# Edits to a minibinder against an Endopterygota dipeptidase

The target is a dipeptidase from Endopterygota, possibly a single domain of it.

Target sequence: MIVDLSHTSVNTAKQALNASSAPVIFSHSSAYSLCNTSRNVPDDVLRLIARNGGVIMVNFYTYHVTCNKTATIQDVINHINHIRSVAGIAHVGIGAGYDGINMTPSGLEDVSRYPYLLAELLGDPSWSESDIVALAGQNLLRVFERVEAVRDEWRRAEVPPLEDRPPPLHNPCSTLYS

Starting minibinder: SRSEFTFNGQRVRVATIDDILNVIRTDGDRLFFIYRLKGQVYIQNLRTGEIEEILSEEEFEELLQ

In silico complex, binder last:
């Protein structure tokens, strides 16, 4: 099972990151430094995600992107770049959470718009092709593979798993990994 | 969940959250993004914007190993 800390409090997230022996995810969260809602992740937690080996999947909900009713694709890019700069390229991904949102940035109305976001980043000389591959899927795949490897190590050693799970979230994000 | 399939001679590993599957690179400068939309799987070229393939869920599941 993969630990998902989206919608958890900062204190709960820090406790889980400190206690977890496996990498965690934030399945749909954005950066607090750019929009100071309690749903977004502050920089000190972003640094803990990097130490844990986890990944944060950037949320495209307009109110979490700009703290306002309107947002653009550039505002999402600003979140991606901020998280990259604080946590590193291996720890950022995209995972809009469209099932739970009714307002999206202009130009990112559904998943068919992701190629345009990725192409915009690819046009930035600071973003290599390998950075795009990491952002778009390989960071998440790495976390899933590591979680499964840790679980398999515990089963071979016949050691009872420690409780790595935070309290369940209200939404179905916690079901993505089972 | 995770699975693998072959696309244009490359093995592609898949991990899903929401509707994102993976970005892959093939021969030359082509980059593809693979995603789900309305029960179909799209393989779209990032450099040109062309949709190279549209697979049904059944077709995609048959490709997974």
């Amino acid at each position: 099972m993969i630990v998902d800390l989206s919608h958890t409090s900062v204190n709960t997230a820090k406790q889980a990151l400190n206690a977890s022996s496996a990498p965690v995810i934030f399945s749909h969260s954005s950066a607090y430094s750019l929009c100071n809602t309690s749903r977004n992740v502050p920089d000190d937690v972003l640094r803990l995600i990097a130490r844990n080996g986890g990944v944060i999947m950037v949320n495209f909900y307009t109110y979490h992107v700009t703290c306002n009713k309107t947002a653009t694709i550039q505002d999402v890019i600003n979140h991606i770049n901020h998280i990259r700069s604080v946590a590193g390229i291996a720890h950022v991904g995209i995972g809009a959470g469209y099932d739970g949102i009714n307002m999206t940035p202009s130009g990112l109305e559904d998943v068919s718009r992701y190629p345009y976001l990725l192409a915009e980043l690819l046009g930035d000389p600071s973003w290599s092709e390998s950075d795009i591959v990491a952002l778009a899927g390989q960071n998440l795949l790495r976390v899933f593979e590591r979680v499964e490897a840790v679980r398999d190590e515990w089963r071979r050693a016949e050691v009872p798993p420690l409780e790595d799970r935070p309290p369940p979230l209200h939404n179905p994000c916690s079901t993505l990994y089972s | 969940s995770r699975s693998e399939f072959t696309f244009n001679g490359q093995r592609v590993r898949v991990a899903t959250i929401d509707d994102i599957l993976n970005v892959i690179r093939t021969d030359g400068d082509r980059l593809f993004f693979i995603y789900r939309l309305k029960g179909q799987v799209y393989i779209q070229n990032l450099r040109t914007g062309e949709i190279e393939e549209i697979l049904s869920e059944e077709e995609f599941e048959e490709l997974l190993q």

All structures here, and all judgments of whether an edit strengthens, weakens or preserves binding, are computed rather than measured.

## The binder's strands and the target's helices

The first round edits the binder with Arg2Ile + Ile24Val, and relative to the starting design this variant is predicted to bind better. The start has no reliable placement on the target, whereas Ile2, on the binder's first strand, now rests against target Leu141, Phe144 and Glu145. Val24, on the third strand, makes no lasting contact. Isoleucine plausibly suits this largely nonpolar patch better than charged arginine, though neither edit is tested alone. The pair becomes the incumbent.

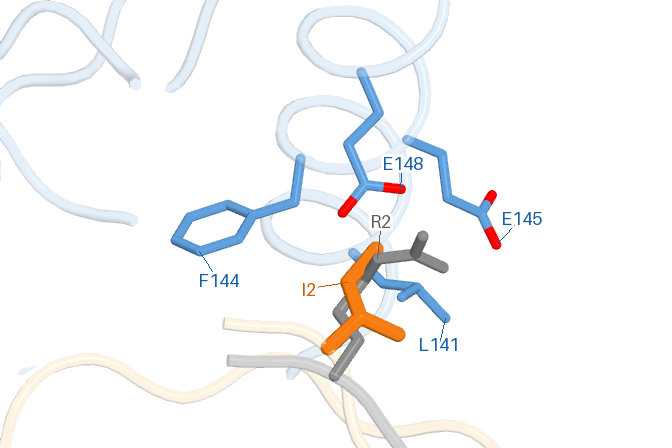
Arg2Ile beside target Leu141, Phe144, Glu145 and Glu148, with the old side chain in gray, the new in orange and target residues in blue. Each close-up shows one of several predicted models, with close polar atoms joined by dashes; a bond that most other predictions lack is treated as absent in the text.

With Ala15Ile + Tyr35Ile, the complex is expected to be far looser than with the incumbent. Binder Ala15, on the second strand, lies against target Leu140, Leu141 and Phe144, and Tyr35, on the fourth, against target Val111 and Ser112. The variant cannot be placed reliably. Crowding at position 15 or removal of the ring at 35 could be responsible.

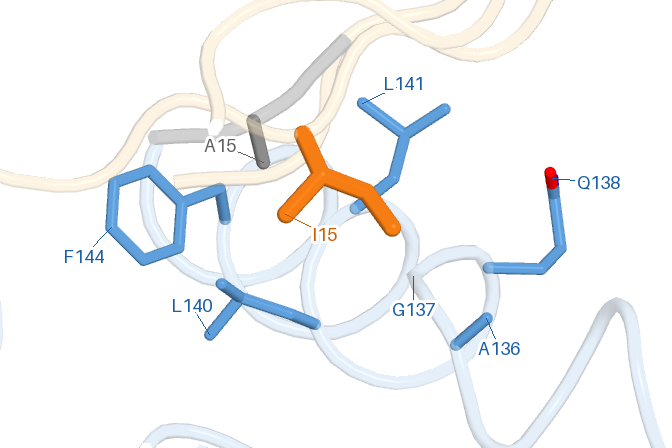
Ala15Ile near target Leu140, Leu141 and Phe144, with the variant laid onto the earlier design's pose.

For Ala15Gln + Arg36Ala, the short verdict is worse predicted binding. Again no dependable pose emerges. Binder Arg36 only grazes target Val111, so suspicion falls on position 15, where both larger replacements accompany a lost pose. The space there may admit only a small side chain, although neither round isolates it.

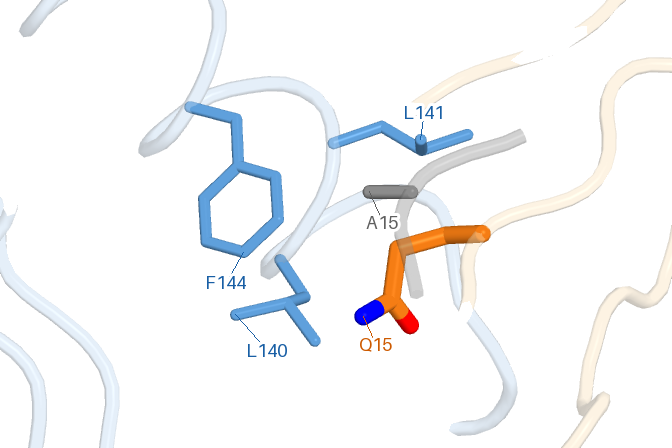
Ala15Gln with target Leu140, Leu141 and Phe144.

The variant Glu4Ser + Ile20Gln yields a predicted gain in affinity and becomes the incumbent. Binder position 4 has no stable contact in either form. Loop residue 20 shifts from brushing target Ile94, Gly95 and Ala96 to brushing Gly95, Tyr98 and Tyr114. Meanwhile binder Val24 settles against target Ile132, and binder Leu31 against target Leu122. The benefit may come from this nonpolar packing away from the edited sites.

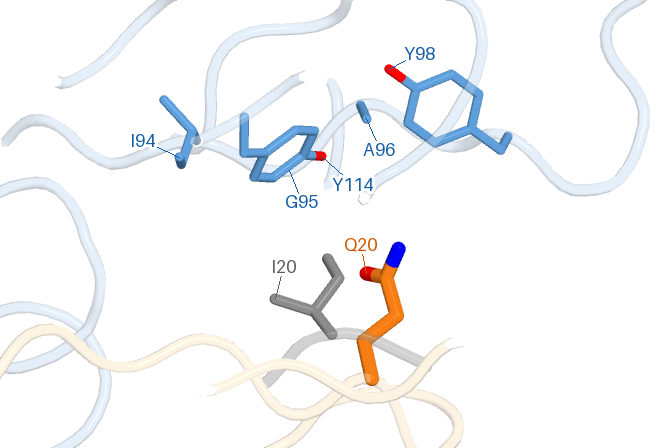
Ile20Gln among target Ile94, Gly95, Ala96, Tyr98 and Tyr114.

## The region around target Val111 and Tyr114

When Tyr35Phe is introduced into the incumbent, predicted binding is weakened. The binder's ring still meets target Val111 and Ser112, but binder Val24 loses target Ile132. Only a hydroxyl has been removed, so that group may help seat the binder, though no hydrogen bond to the target is seen for it.

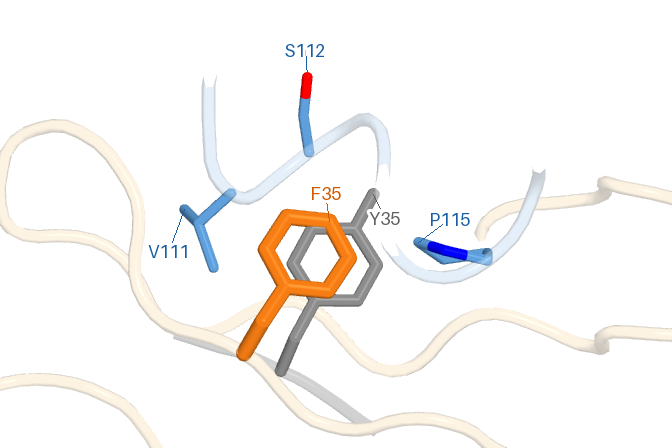
Tyr35Phe beside target Val111, Ser112 and Pro115.

Relative to the incumbent, Asn22Val + Val23Ile is predicted to bind worse. On the binder's third strand, Asn22 lies against target Tyr114, whereas Val22 only skims Ile94, Ala136 and Leu140. Residue 23 stays in light contact with target Ala136, adding Gly137. Binder Arg47 gains target Glu129, but Val24 again loses Ile132. A short, branched side chain at 22 may be poorly shaped to reach the tyrosine.

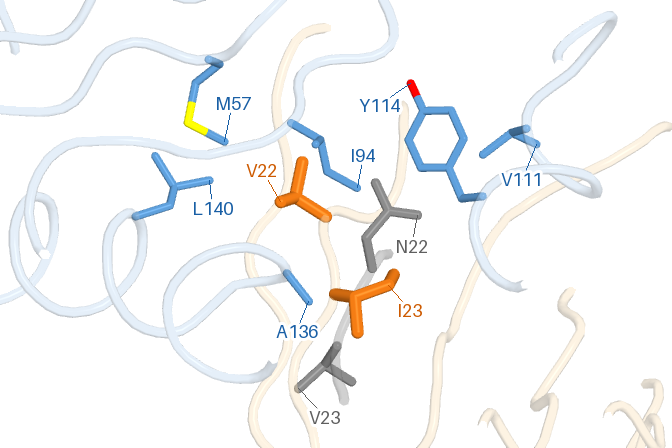
Asn22Val + Val23Ile near target Ile94, Tyr114, Ala136 and Leu140.

The complex bearing Leu37His is modelled as tighter than the incumbent's, and the edit is kept. On the binder's fourth strand, leucine meets only target Val111, while histidine extends over Asp110, Val111 and Ser112. A polar ring plausibly suits a surface where an acid and a hydroxyl flank a nonpolar side chain.

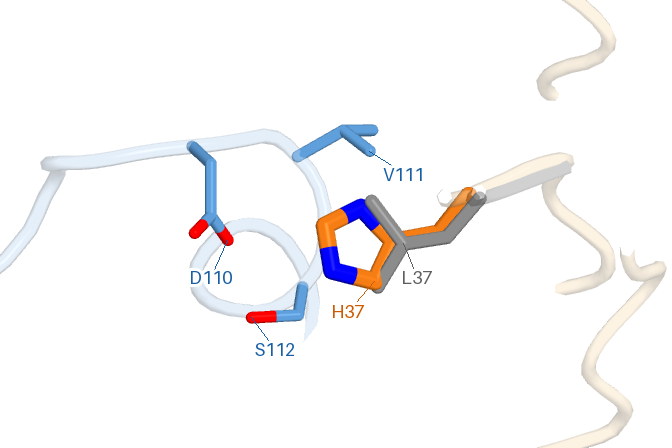
Leu37His with target Asp110, Val111 and Ser112.

## The binder's loops and the region around target Leu122

The computed outlook for Ile17Tyr is worse binding. Ile17, in a binder loop, sits against target Leu140, Phe144 and Tyr177. Tyrosine retains Phe144, reaches target Ile25 and Ser27, and forms a hydrogen bond with target Asp4. However, it gives up Leu140 and Tyr177, and binder Arg13 comes away from target Leu141. The new hydrogen bond apparently does not repay the lost packing.

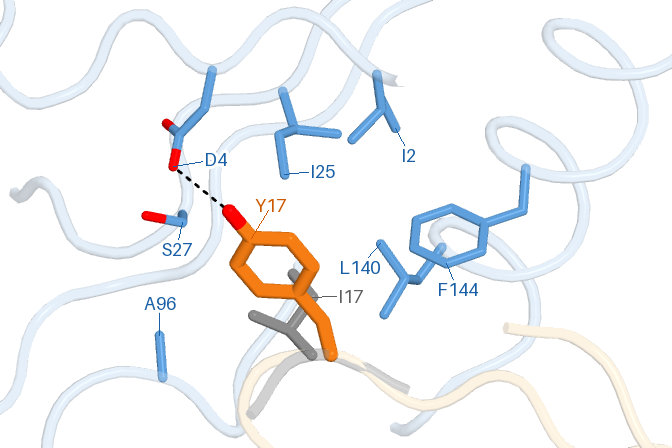
Ile17Tyr among target Asp4, Ile25, Ser27, Leu140 and Phe144.

Asn8Arg brings a predicted gain in affinity and joins the incumbent. This binder loop position makes no persistent contact with the target as either residue, so the contacts do not explain the result.

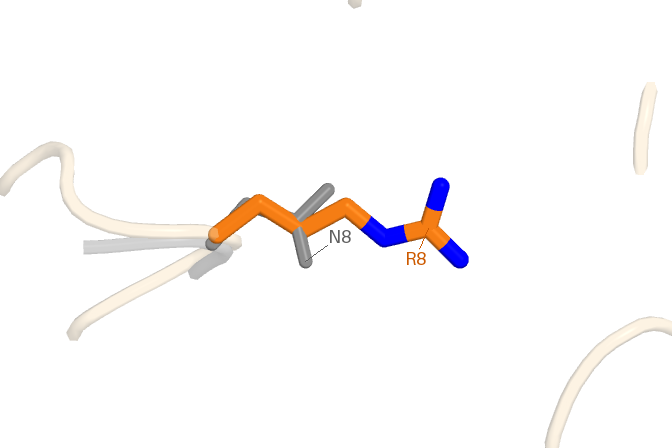
Asn8Arg, with no target residue close enough to be drawn.

Introducing Leu31His greatly weakens predicted binding. Leu31, on the binder's fourth strand, lies against target Leu122 and Glu129, while histidine meets Val133 instead. Binder Phe33 and Tyr35 both leave target Pro115, and Val24 leaves Ile132. New contacts form, from binder Phe33 to target Ala136 and from binder Leu46 to target Ile132 and Val133. The binder seems to slide, perhaps because a polar ring is a poor partner for Leu122.

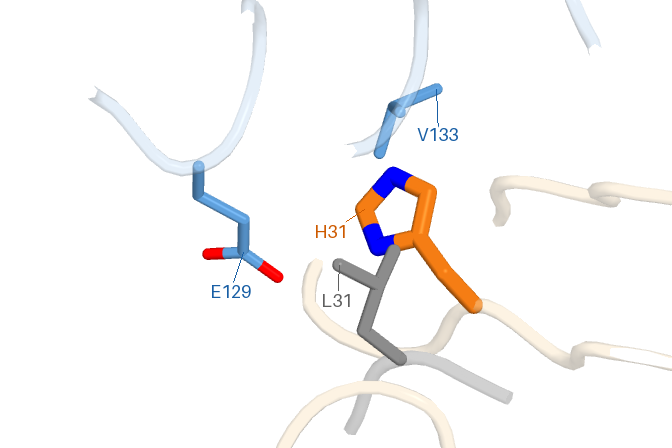
Leu31His near target Glu129 and Val133, with the old binder laid onto the new pose.

Compared with the incumbent, Gln44Val is expected to bind less well. Both side chains, on the binder's fifth strand, rest on target Pro115. Binder Asn22 picks up target Tyr114, but Arg47 loses target Leu122. The shorter, branched valine may subtly alter how the sheet sits.

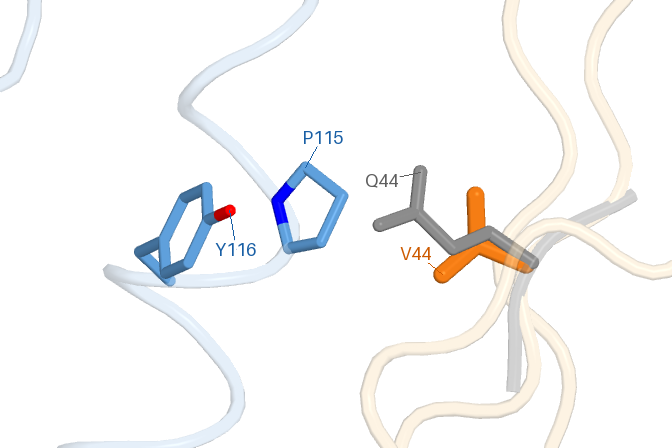
Gln44Val beside target Pro115 and Tyr116.

With Asp18Leu, the complex is predicted to be looser than the incumbent's. Asp18, in a binder loop, grazes target Tyr177, and leucine finds no regular partner. Although binder Ile17 gains target Phe144 and Gln20 gains target Ala96, the new nonpolar side chain probably has nothing to bury itself against.

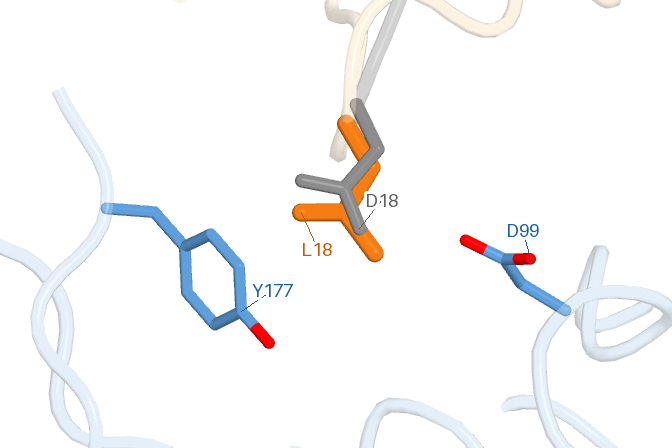
Asp18Leu near target Asp99 and Tyr177.

## The region around target Ala136 and the interface margins

For Asn22Gln + Val23Ile + Thr26Leu, the verdict is better predicted binding, and all three edits are carried forward. In the incumbent, binder Asn22 only brushes target Tyr114 and nearby residues, whereas the longer glutamine lies firmly against that ring. Ile23 still grazes target Ala136, and Leu26 adds a light touch on target Val133 to the one on Glu129. Binder Tyr35 loses target Pro115, but the backbone of Val24 forms a hydrogen bond with that of target Ala136. This bond and the reach of Gln22 are plausible causes, though no single edit can be credited.

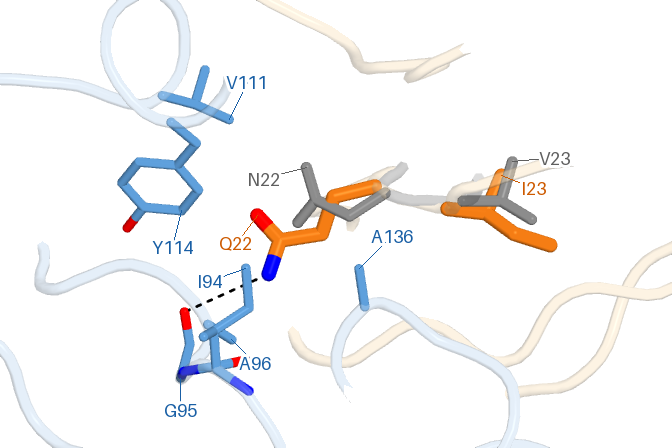
Asn22Gln + Val23Ile near target Val111, Tyr114 and Ala136.

Thr16Met + Ile17Trp + Val24Met produces a large predicted loss of affinity. Binder residue 16 skims target Phe144 in both forms. Trp17 trades target Leu140 for Ile25, Ser27 and Phe144, and binder Arg13 loses target Leu141, much as with Tyr17. Met24 touches target Ala136 and Gly137 but forfeits Ile132, Val133 and the backbone hydrogen bond. The added bulk probably disturbs both sites.

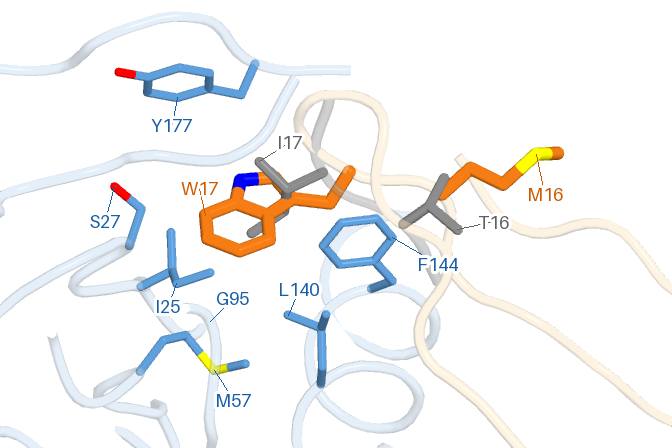
Ile17Trp + Thr16Met near target Ile25, Ser27, Leu140 and Phe144.

When Ser3Arg enters the incumbent, predicted binding is sharply weakened. Neither residue, on the binder's first strand, holds a contact with the target. Yet binder Gln22 loses target Tyr114, and Val24 loses both Ile132 and its bond to Ala136, while binder Phe33 moves against Ala136. The effect appears indirect, and its cause is unclear.

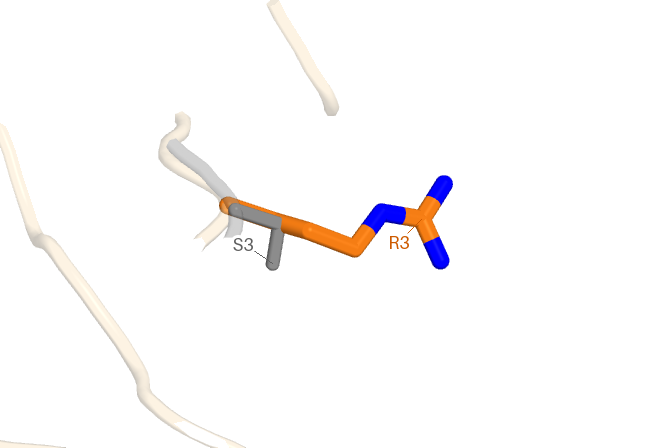
Ser3Arg, with no target residue within drawing range.

Relative to the incumbent, Thr16Ile + Lys38Asp is predicted to bind far worse. Binder position 16 loses its slight touch on target Phe144, and loop position 38 is out of contact with either charge. Binder Ile17 gains Phe144, but the backbone bond between Val24 and target Ala136 disappears.

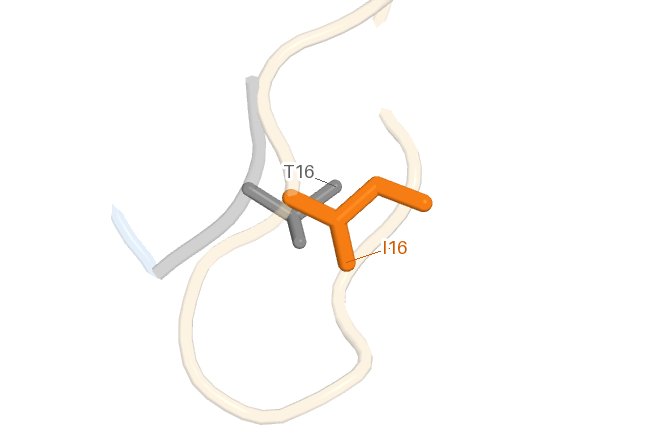
Thr16Ile, with no target residue near enough to be shown.

The complex bearing Thr16Ile alone is likewise expected to be far looser than the incumbent's. The same touch on target Phe144 and the same backbone bond vanish, so Lys38Asp is not needed for the loss. Threonine and isoleucine are both branched, which suggests that threonine's hydroxyl or smaller size helps position the binder.

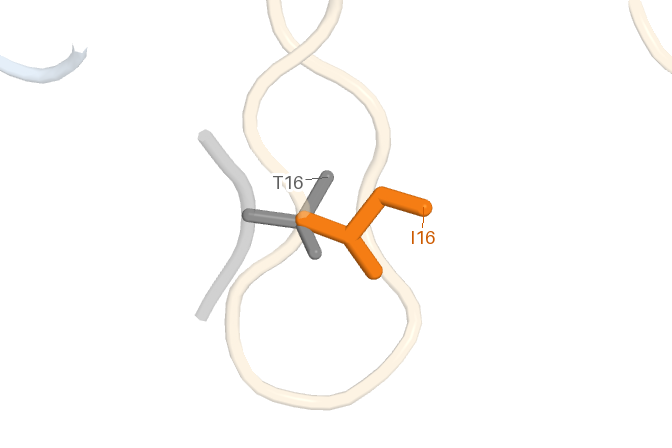
Thr16Ile as a single edit, with no target residue close enough to be drawn.

For Arg25Val + Glu62Lys, the verdict is essentially no change in predicted binding, and the incumbent stays. Neither binder position, on the third strand and the helix respectively, engages the target before or after, which fits their apparent tolerance.

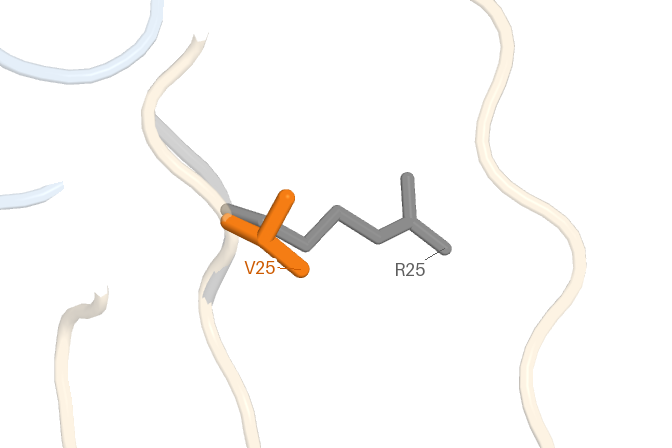
Arg25Val, with no target residue in drawing range.

## The assembled interface

The best design carries Arg2Ile + Glu4Ser + Asn8Arg + Ile20Gln + Asn22Gln + Val23Ile + Ile24Val + Thr26Leu + Leu37His. It is predicted to bind far better than the start, and its interface is modelled with confidence.

Final sequence: SISSFTFRGQRVRVATIDDQLQIVRLDGDRLFFIYRHKGQVYIQNLRTGEIEEILSEEEFEELLQ

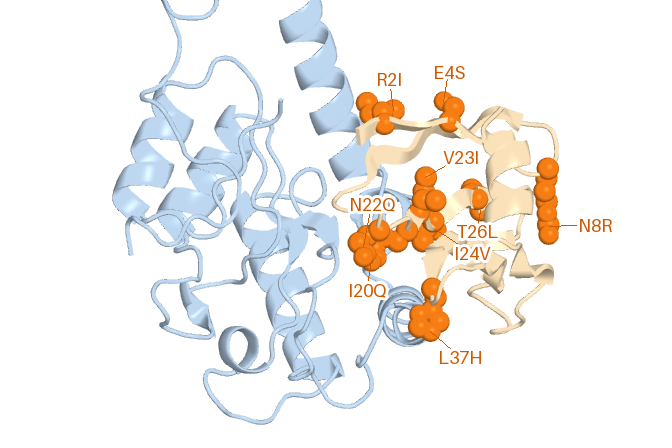
The whole final complex, with the target in pale blue, the binder in pale orange and side chains that differ from the start as orange spheres.

The predictions favor a binder sheet that covers the target's nonpolar helical surfaces with closely fitted side chains. Binder Ile2, a small Ala15 and an aliphatic Ile17 share target Leu140, Leu141 and Phe144, while binder Arg13 forms a salt bridge with target Glu145. A compact Val24 fits target Ile132, Val133 and Ala136, with a backbone hydrogen bond to the last. Binder Leu31, Phe33 and Leu46 provide nonpolar cover across target Pro115, Leu118 and Leu122, and binder Arg47 pairs with target Glu129.

Elsewhere the models prefer polar side chains that can also pack: binder Gln20 at target Gly97, Gln22 at Tyr114, Gln44 at Pro115, and Tyr35 and His37 around Val111 and Ser112.

The predictions argue against enlarging binder positions 15 or 24 and against large rings at 17, although much of that evidence comes from combined edits. They also disfavor histidine at 31, removing the hydroxyl at 35, valine at 44 and leucine at 18. Ser3 and Thr16 are best retained and Arg8 is favored, so a position with little or no target contact cannot be assumed free to change.